The target is the DBD domain-containing protein of the bacterial toxin RNase RnlA/LsoA type from Candidatus Beckwithbacteria, possibly just one domain of it: MESILTLDYLHSKLWFQALPSAQKELLQQSLFILEDVDLSNKTFYDYSFIIMPAAKAYEGFVKDLLLKLQLISQAQYEGRRFRVGKALNPQLAQKAPDGHEILYDDLAQVFRSEEMAAMLWQTWKLCRNRIFHYFVKDKQHITLPDAKKRLQQIVITMEEIAKALAEV

The starting binder is an 81-residue miniprotein: MRRRRRRRRRRREEFLELLEEELLEELESLADQAAQLAAFLASNPNISESQFRYFIKEIILLIEEMREIAEDLEEVEEERR

This is the structural model for those sequences.
């Protein structure tokens, strides 16, 4: 796969051009940080700082998606109580007692694809839950290759979702 | 009837346990992010005043989100009683 972690790649994509300005800036910031780190002699224990801007863009992207699909209301979109991690979680969906706040199954249904819903959830886990690892015996930090893979996954997910929306 | 009520109660209890786990994981993630930003600011004296203010604002927003999650956790604990 040709590197998708370049400004040239992103600028060539209609889905990127259509993003809100803040989301475009945040994705580009992750790429700038990655470039600076690649050119640096310094090594870091944890490279999650490369992902943080892109993760914030991804959160906004998911909220925008859910509003566009009418899976959340404008009030939920603007409110402080909506949780992307709760909404996308398939384990919560299996146990939900008729709540509309768990949206995994709804997303699978809208896209006619369990794989699309799962991809949204897995990418979310790479964005937010990665840092929790300091309490888990076997996962203490994010390496530079890991940060690159996670950043790639964010870009891939946003692109695949944009393609799927054109067909809904 | 009695069997359906037990199954519904057990399922609700399992849901609330999973929800609490999800909220705690998110709370810890936000706390770690805020700590990483604070450490960055402390170790980079050359950062511009505008960048410093930007990152302080980001930390405040993270702490505010943590407070909101704590409120959600309180609601979950009340429902589990």
């Amino acid at each position: 796969m040709e590197s998708i972690l370049t400004l040239d790649y992103l600028h060539s994509k209609l889905w990127f051009q259509a993003l809100p300005s803040a989301q475009k800036e945040l994705l580009q910031q992750s790429l700038f940080i990655l470039e600076d780190v690649d050119l640096s002699n310094k090594t870091f224990y944890d490279y999650s700082f490369i992902i943080m801007p892109a993760a914030k863009a991804y959160e906004g992207f998911v909220k925008d998606l859910l509003l566009k699909l009418q899976l959340i209301s404008q009030a939920q979109y603007e409110g402080r109580r909506f949780r992307v991690g709760k909404a996308l979680n398939p384990q919560l969906a299996q146990k939900a007692p008729d709540g509309h706040e768990i949206l995994y199954d709804d997303l699978a249904q809208v896209f006619r694809s369990e794989e699309m819903a799962a991809m949204l959830w897995q990418t979310w886990k790479l964005c937010r839950n990665r840092i929790f690892h300091y309490f888990v015996k076997d996962k203490q930090h994010i390496t530079l290759p890991d940060a690159k893979k996670r950043l790639q996954q964010i870009v891939i997910t946003m692109e695949e979702i944009a393609k799927a929306l054109a067909e809904v | 009837m009695r069997r359906r009520r037990r199954r519904r109660r057990r399922r609700r209890e399992e849901f609330l346990e999973l929800l609490e786990e999800e909220l705690l994981e998110e709370l810890e993630s936000l706390a770690d992010q805020a700590a990483q930003l604070a450490a960055f600011l402390a170790s980079n004296p050359n950062i511009s005043e505008s960048q410093f203010r930007y990152f302080i604002k980001e930390i405040i927003l993270l702490i505010e989100e943590m407070r909101e999650i704590a409120e959600d956790l309180e609601e979950v604990e009340e429902e589990r009683r």

Binder helix 1 runs past target L92, K95, R128 and M52, while helix 2 faces target K56, R80, R81 and R83. All structures and outcomes here are computed, not measured. Swaps always name binder residues. Each mutant is compared with the working design, the best so far, and is discarded unless it improves on it.

Problem: On helix 1, E25 has no steady contact; on helix 2, E58 and E65 form salt bridges with target K56 and R128. Is E25→Y + E58→Q + E65→Q favourable for predicted binding?

Solution: Unfavourable. Y25 rests against target R128, but neutral glutamines cannot keep the salt bridges, a likely cost on this basic surface.

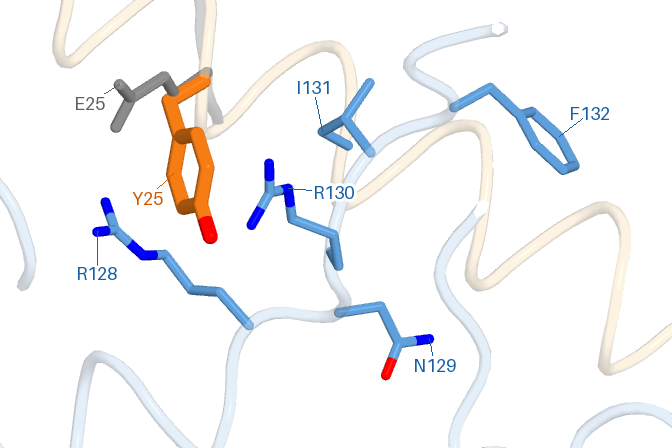
E25→Y near target R128, N129 and R130, with the old side chain gray, the new one orange and target residues blue. Each close-up shows one of several predicted models, with close polar atoms joined by dashes; the text counts only contacts that most of the models share.

Problem: On helix 1, F15 nestles among target L92, K95, A96, P97 and I102. E22 hydrogen-bonds to target N89, and S29 to the backbone of target R128. Would I regret ordering F15→E + E22→N + S29→M?

Solution: Probably; predicted binding gets far worse, with no reliable placement. Putting a charge into a largely nonpolar pocket is one suspect.

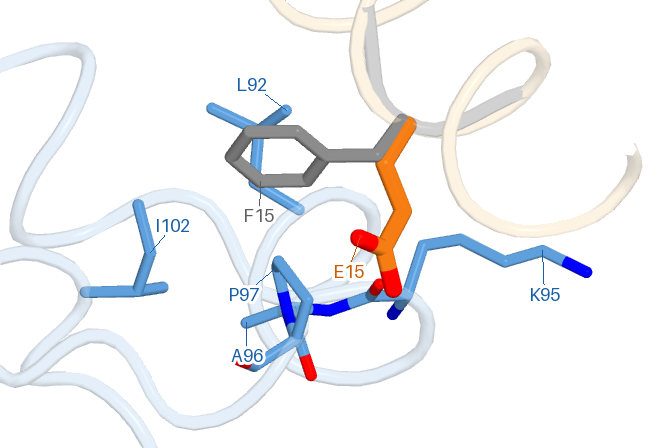
F15→E, overlaid on the earlier pose, beside target L92, P97 and I102.

Problem: Besides F15 and S29, helix 1 offers Q36, which touches target S48 and M52. Does F15→N + S29→Q + Q36→E give better predicted affinity?

Solution: No, far poorer, and the docking is uncertain. Small, polar asparagine probably cannot replace the ring, though the other swaps may contribute.

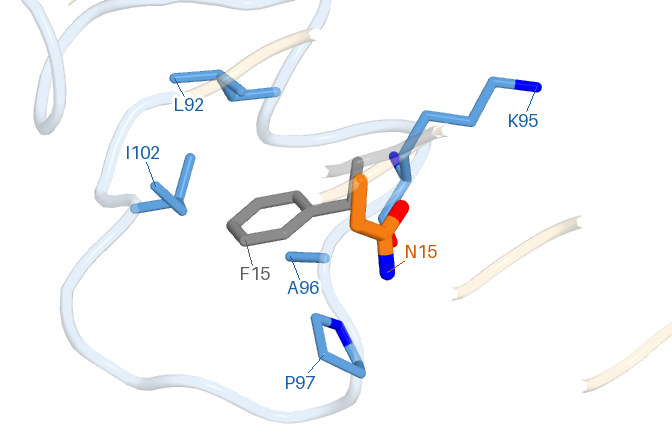
F15→N, overlaid on the earlier pose, beside target L92, A96 and P97.

Problem: E22 touches target G85 and N89; I69, on helix 2, leans on target R83. Is the interaction likely to be reinforced by E22→V + I69→W?

Solution: No, likely undermined. V22 reaches target L92 and W69 stays against R83, but valine cannot hydrogen-bond to N89, which may explain the decline.

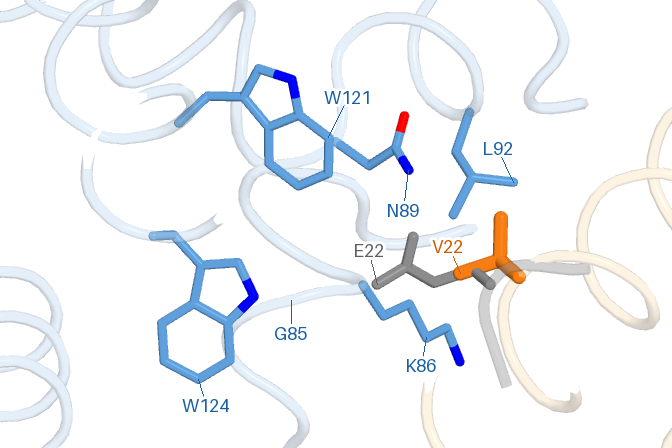
E22→V near target G85, N89 and L92.

Problem: F15 fills its pocket, while helix 2's D72 pairs with target R81 and R83, and E75 with R81. Does F15→Y + D72→H + E75→W favour predicted binding?

Solution: It disfavours it, and no dependable pose emerges. Removing the acids that face these arginines could matter as much as the added hydroxyl.

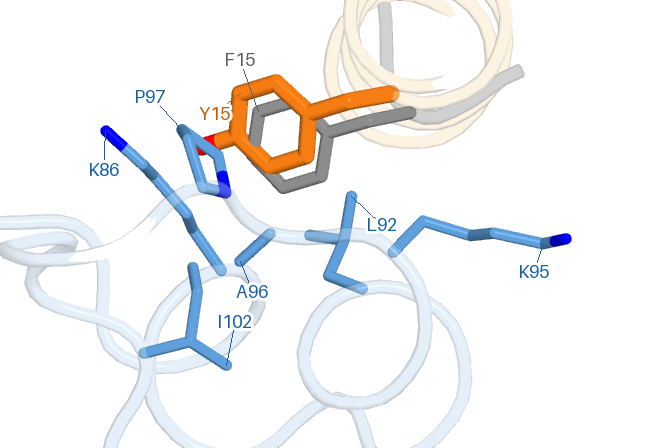
F15→Y near target L92, K95 and I102.

Problem: F15 lies against target L92 and P97, E25 lacks a steady partner, and E22 bonds to target N89. Is F15→Q + E22→A + E25→N favourable for predicted binding?

Solution: Strongly unfavourable, with the binder's position unresolved. Losing both the ring and the hydrogen-bonding group at 22 plausibly loosens helix 1.

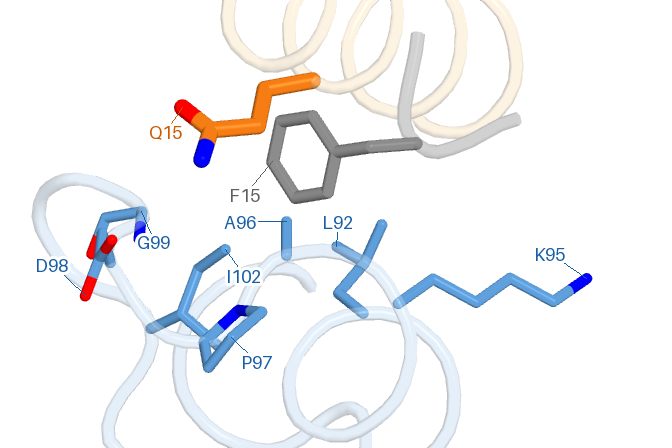
F15→Q near target L92, P97 and I102.

Problem: F15 occupies the target L92 pocket and E25 is free; E68, on helix 2, forms salt bridges with target R80 and R83. Would I regret ordering F15→Y + E25→V + E68→R?

Solution: Probably; predicted binding gets worse. Y15 keeps the pocket contacts and V25 meets target N129. R68, however, sets a positive charge beside target R80, making repulsion a likely cause.

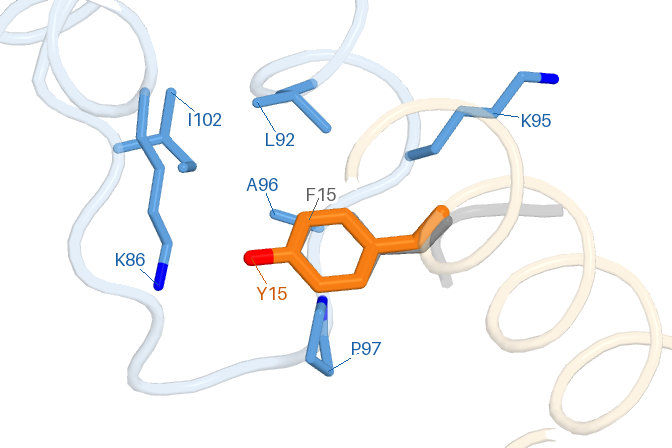
F15→Y beside target L92, A96 and P97.

Problem: E22 touches target G85 and N89, F40 on helix 1 has no steady contact, and E68 pairs with target R80 and R83. Does E22→H + F40→L + E68→D give better predicted affinity?

Solution: Yes, and this becomes the working design. H22 keeps the N89 hydrogen bond, adds one to target K86's backbone, and fits against target L92 and W121. L40 reaches target F49, while D68 retains the R80 salt bridge. Histidine's ability to both pack and hydrogen-bond may help, but no swap is isolated.

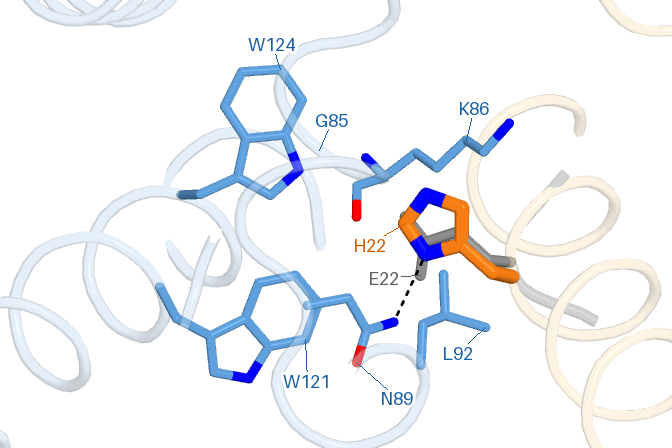
E22→H among target K86, N89, L92 and W121.

Problem: F15 now also touches target H100. Along helix 1, E26 and L30 only graze target R128 or nearby residues. Is the interaction likely to be reinforced by F15→N + E26→D + L30→A?

Solution: No, likely badly undermined, with no trustworthy pose. The other residues contribute little contact, so suspicion falls on the lost ring.

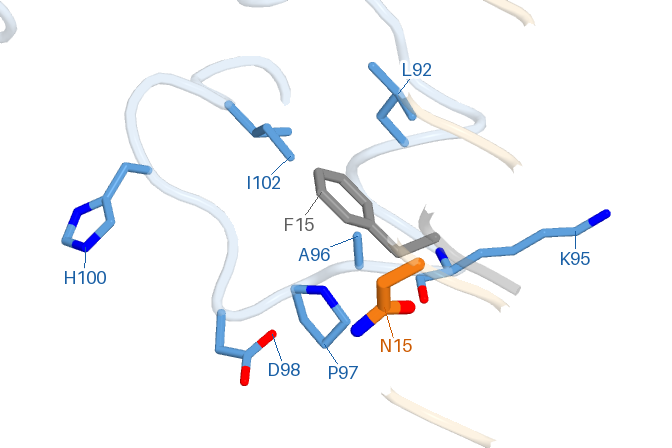
F15→N near target L92, P97 and H100.

Problem: E26 brushes target W124 and R128; E58 and E75 pair with target K56 and R81. Does E26→W + E58→K + E75→L favour predicted binding?

Solution: It strongly disfavours it, leaving the placement uncertain. Stripping acids and adding lysine opposite K56 probably spoils the charge match; tryptophan may also crowd the site.

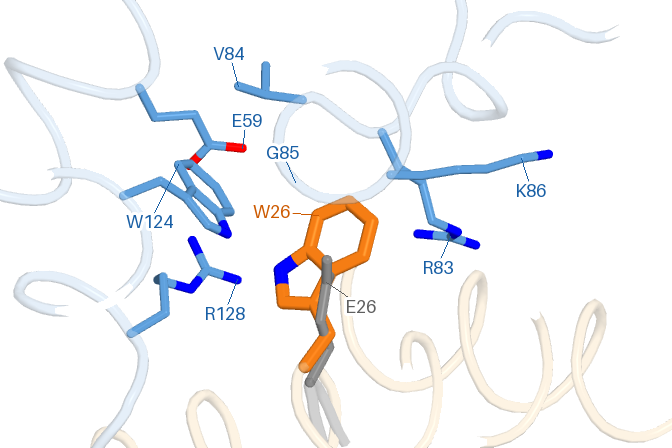
E26→W, overlaid on the earlier pose, near target K86, W124 and R128.

Problem: On helix 1, L23 skims target R83 and D32 rests on target F132. Is L23→Y + D32→W favourable for predicted binding?

Solution: It looks neutral, so the working design stays. Y23 only brushes target K86. W32 meets target Y45 and hydrogen-bonds to D46, but binder Q36 loses its bonds to target D46 and F49, perhaps cancelling the gain.

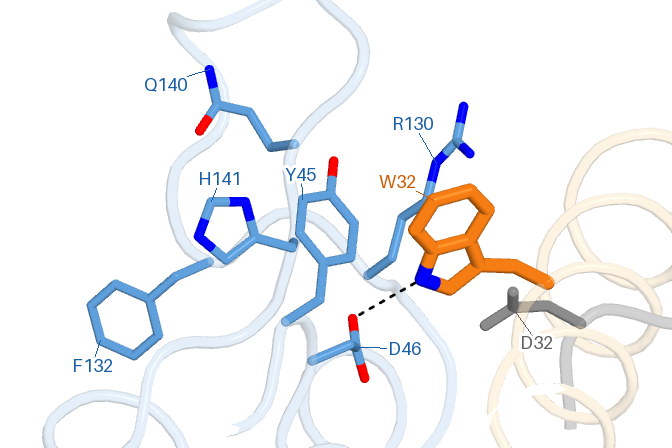
D32→W near target Y45, D46 and F132.

Problem: F15 fills its pocket, H22 bonds to target K86 and N89, and D68 pairs with target R80. Would I regret ordering F15→S + H22→N + D68→Y?

Solution: Probably; predicted binding gets far worse, with no convincing pose. Both rings and an acid go together, so the blame cannot be divided.

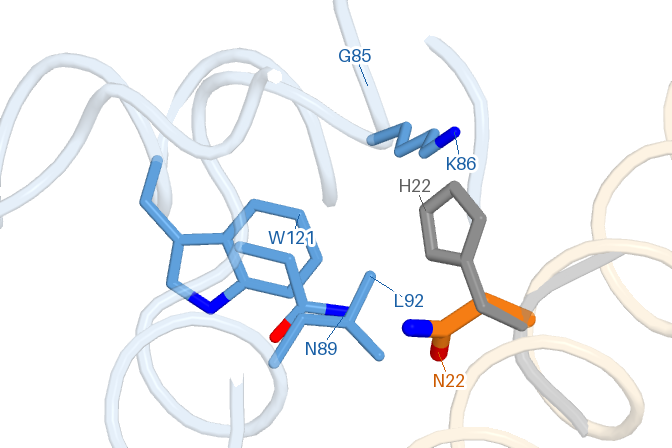
H22→N, overlaid on the earlier pose, near target K86, N89 and W121.

Problem: D32 rests on target F132; Q36 touches target M52 and hydrogen-bonds to D46 and the F49 backbone. Does D32→R + Q36→V give better predicted affinity?

Solution: Yes, and both swaps are kept. R32 lies along target R130 and F132 and bonds to the Q140 backbone, despite R130's like charge. V36 sits against target D46, F49 and M52, where nonpolar packing may outweigh the lost hydrogen bonds.

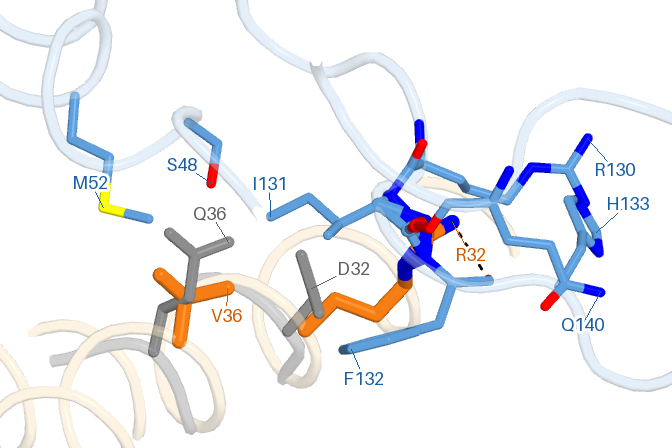
Q36→V + D32→R near target M52, R130, F132 and Q140.

Problem: On helix 2, Y54 hydrogen-bonds to target Q29, E58 pairs with target K56, and E74 has no steady contact. Is the interaction likely to be reinforced by Y54→W + E58→Y + E74→R?

Solution: Yes, likely reinforced, giving a new working design. W54 covers target L26, Q29 and P53, Y58 lies against target M52 and K56, and R74 stays unengaged. Broad rings on these target helices may repay the lost salt bridge, as the earlier Q58 presumably could not.

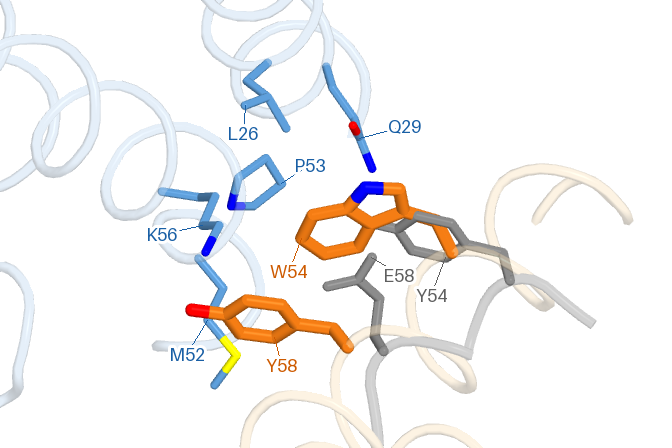
Y54→W + E58→Y against target L26, Q29, M52, P53 and K56.

Problem: L23 skims target R83, W54 covers target L26, Q29 and P53, and D68 pairs with target R80. Does L23→W + W54→I + D68→W favour predicted binding?

Solution: It disfavours it. W23 and W68 both reach target R83, but the R80 salt bridge disappears and I54 scarcely reaches target Q29. Either loss could be responsible.

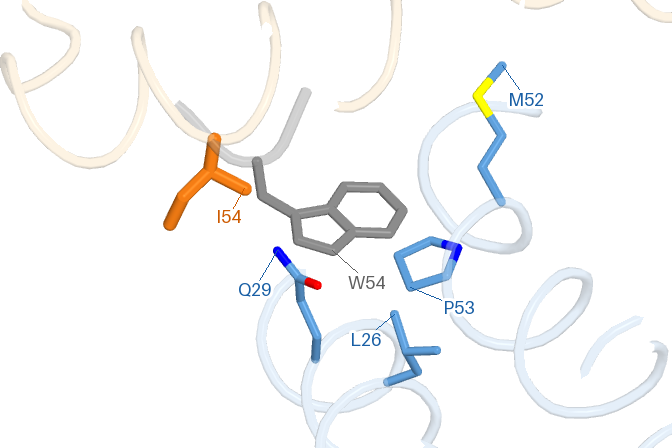
W54→I near target L26, Q29 and P53.

The best design carries E22→H + D32→R + Q36→V + F40→L + Y54→W + E58→Y + E68→D + E74→R. It has a confidently modelled interface and far better predicted binding than the start.

Final sequence: MRRRRRRRRRRREEFLELLEEHLLEELESLARQAAVLAALLASNPNISESQFRWFIKYIILLIEEMRDIAEDLREVEEERR

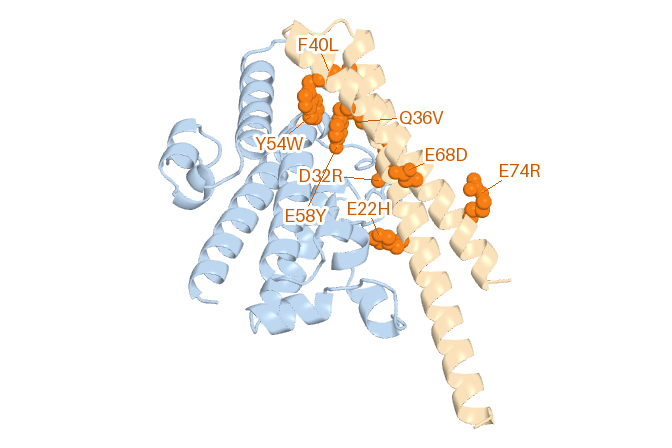
The final complex, with the target pale blue, the binder pale orange and changed side chains as orange spheres.

What do the predictions favour against this target? On helix 1, they favour phenylalanine at 15 for the target L92/P97/I102 pocket, histidine at 22 to pack and hydrogen-bond near target K86 and N89, and nonpolar side chains at 36 and 40 against target F49. Arginine suits 32, beside target F132. On helix 2, they favour large aromatics at 54 and 58, over target P53 and M52, and acids at 65, 68, 72 and 75, facing target R128, R80, R83 and R81.

They argue against small or polar residues at 15, positive charges at 58 or 68, and trading the arginine-facing acids for bulk. Because every mutant combines swaps, each single-position preference remains an inference.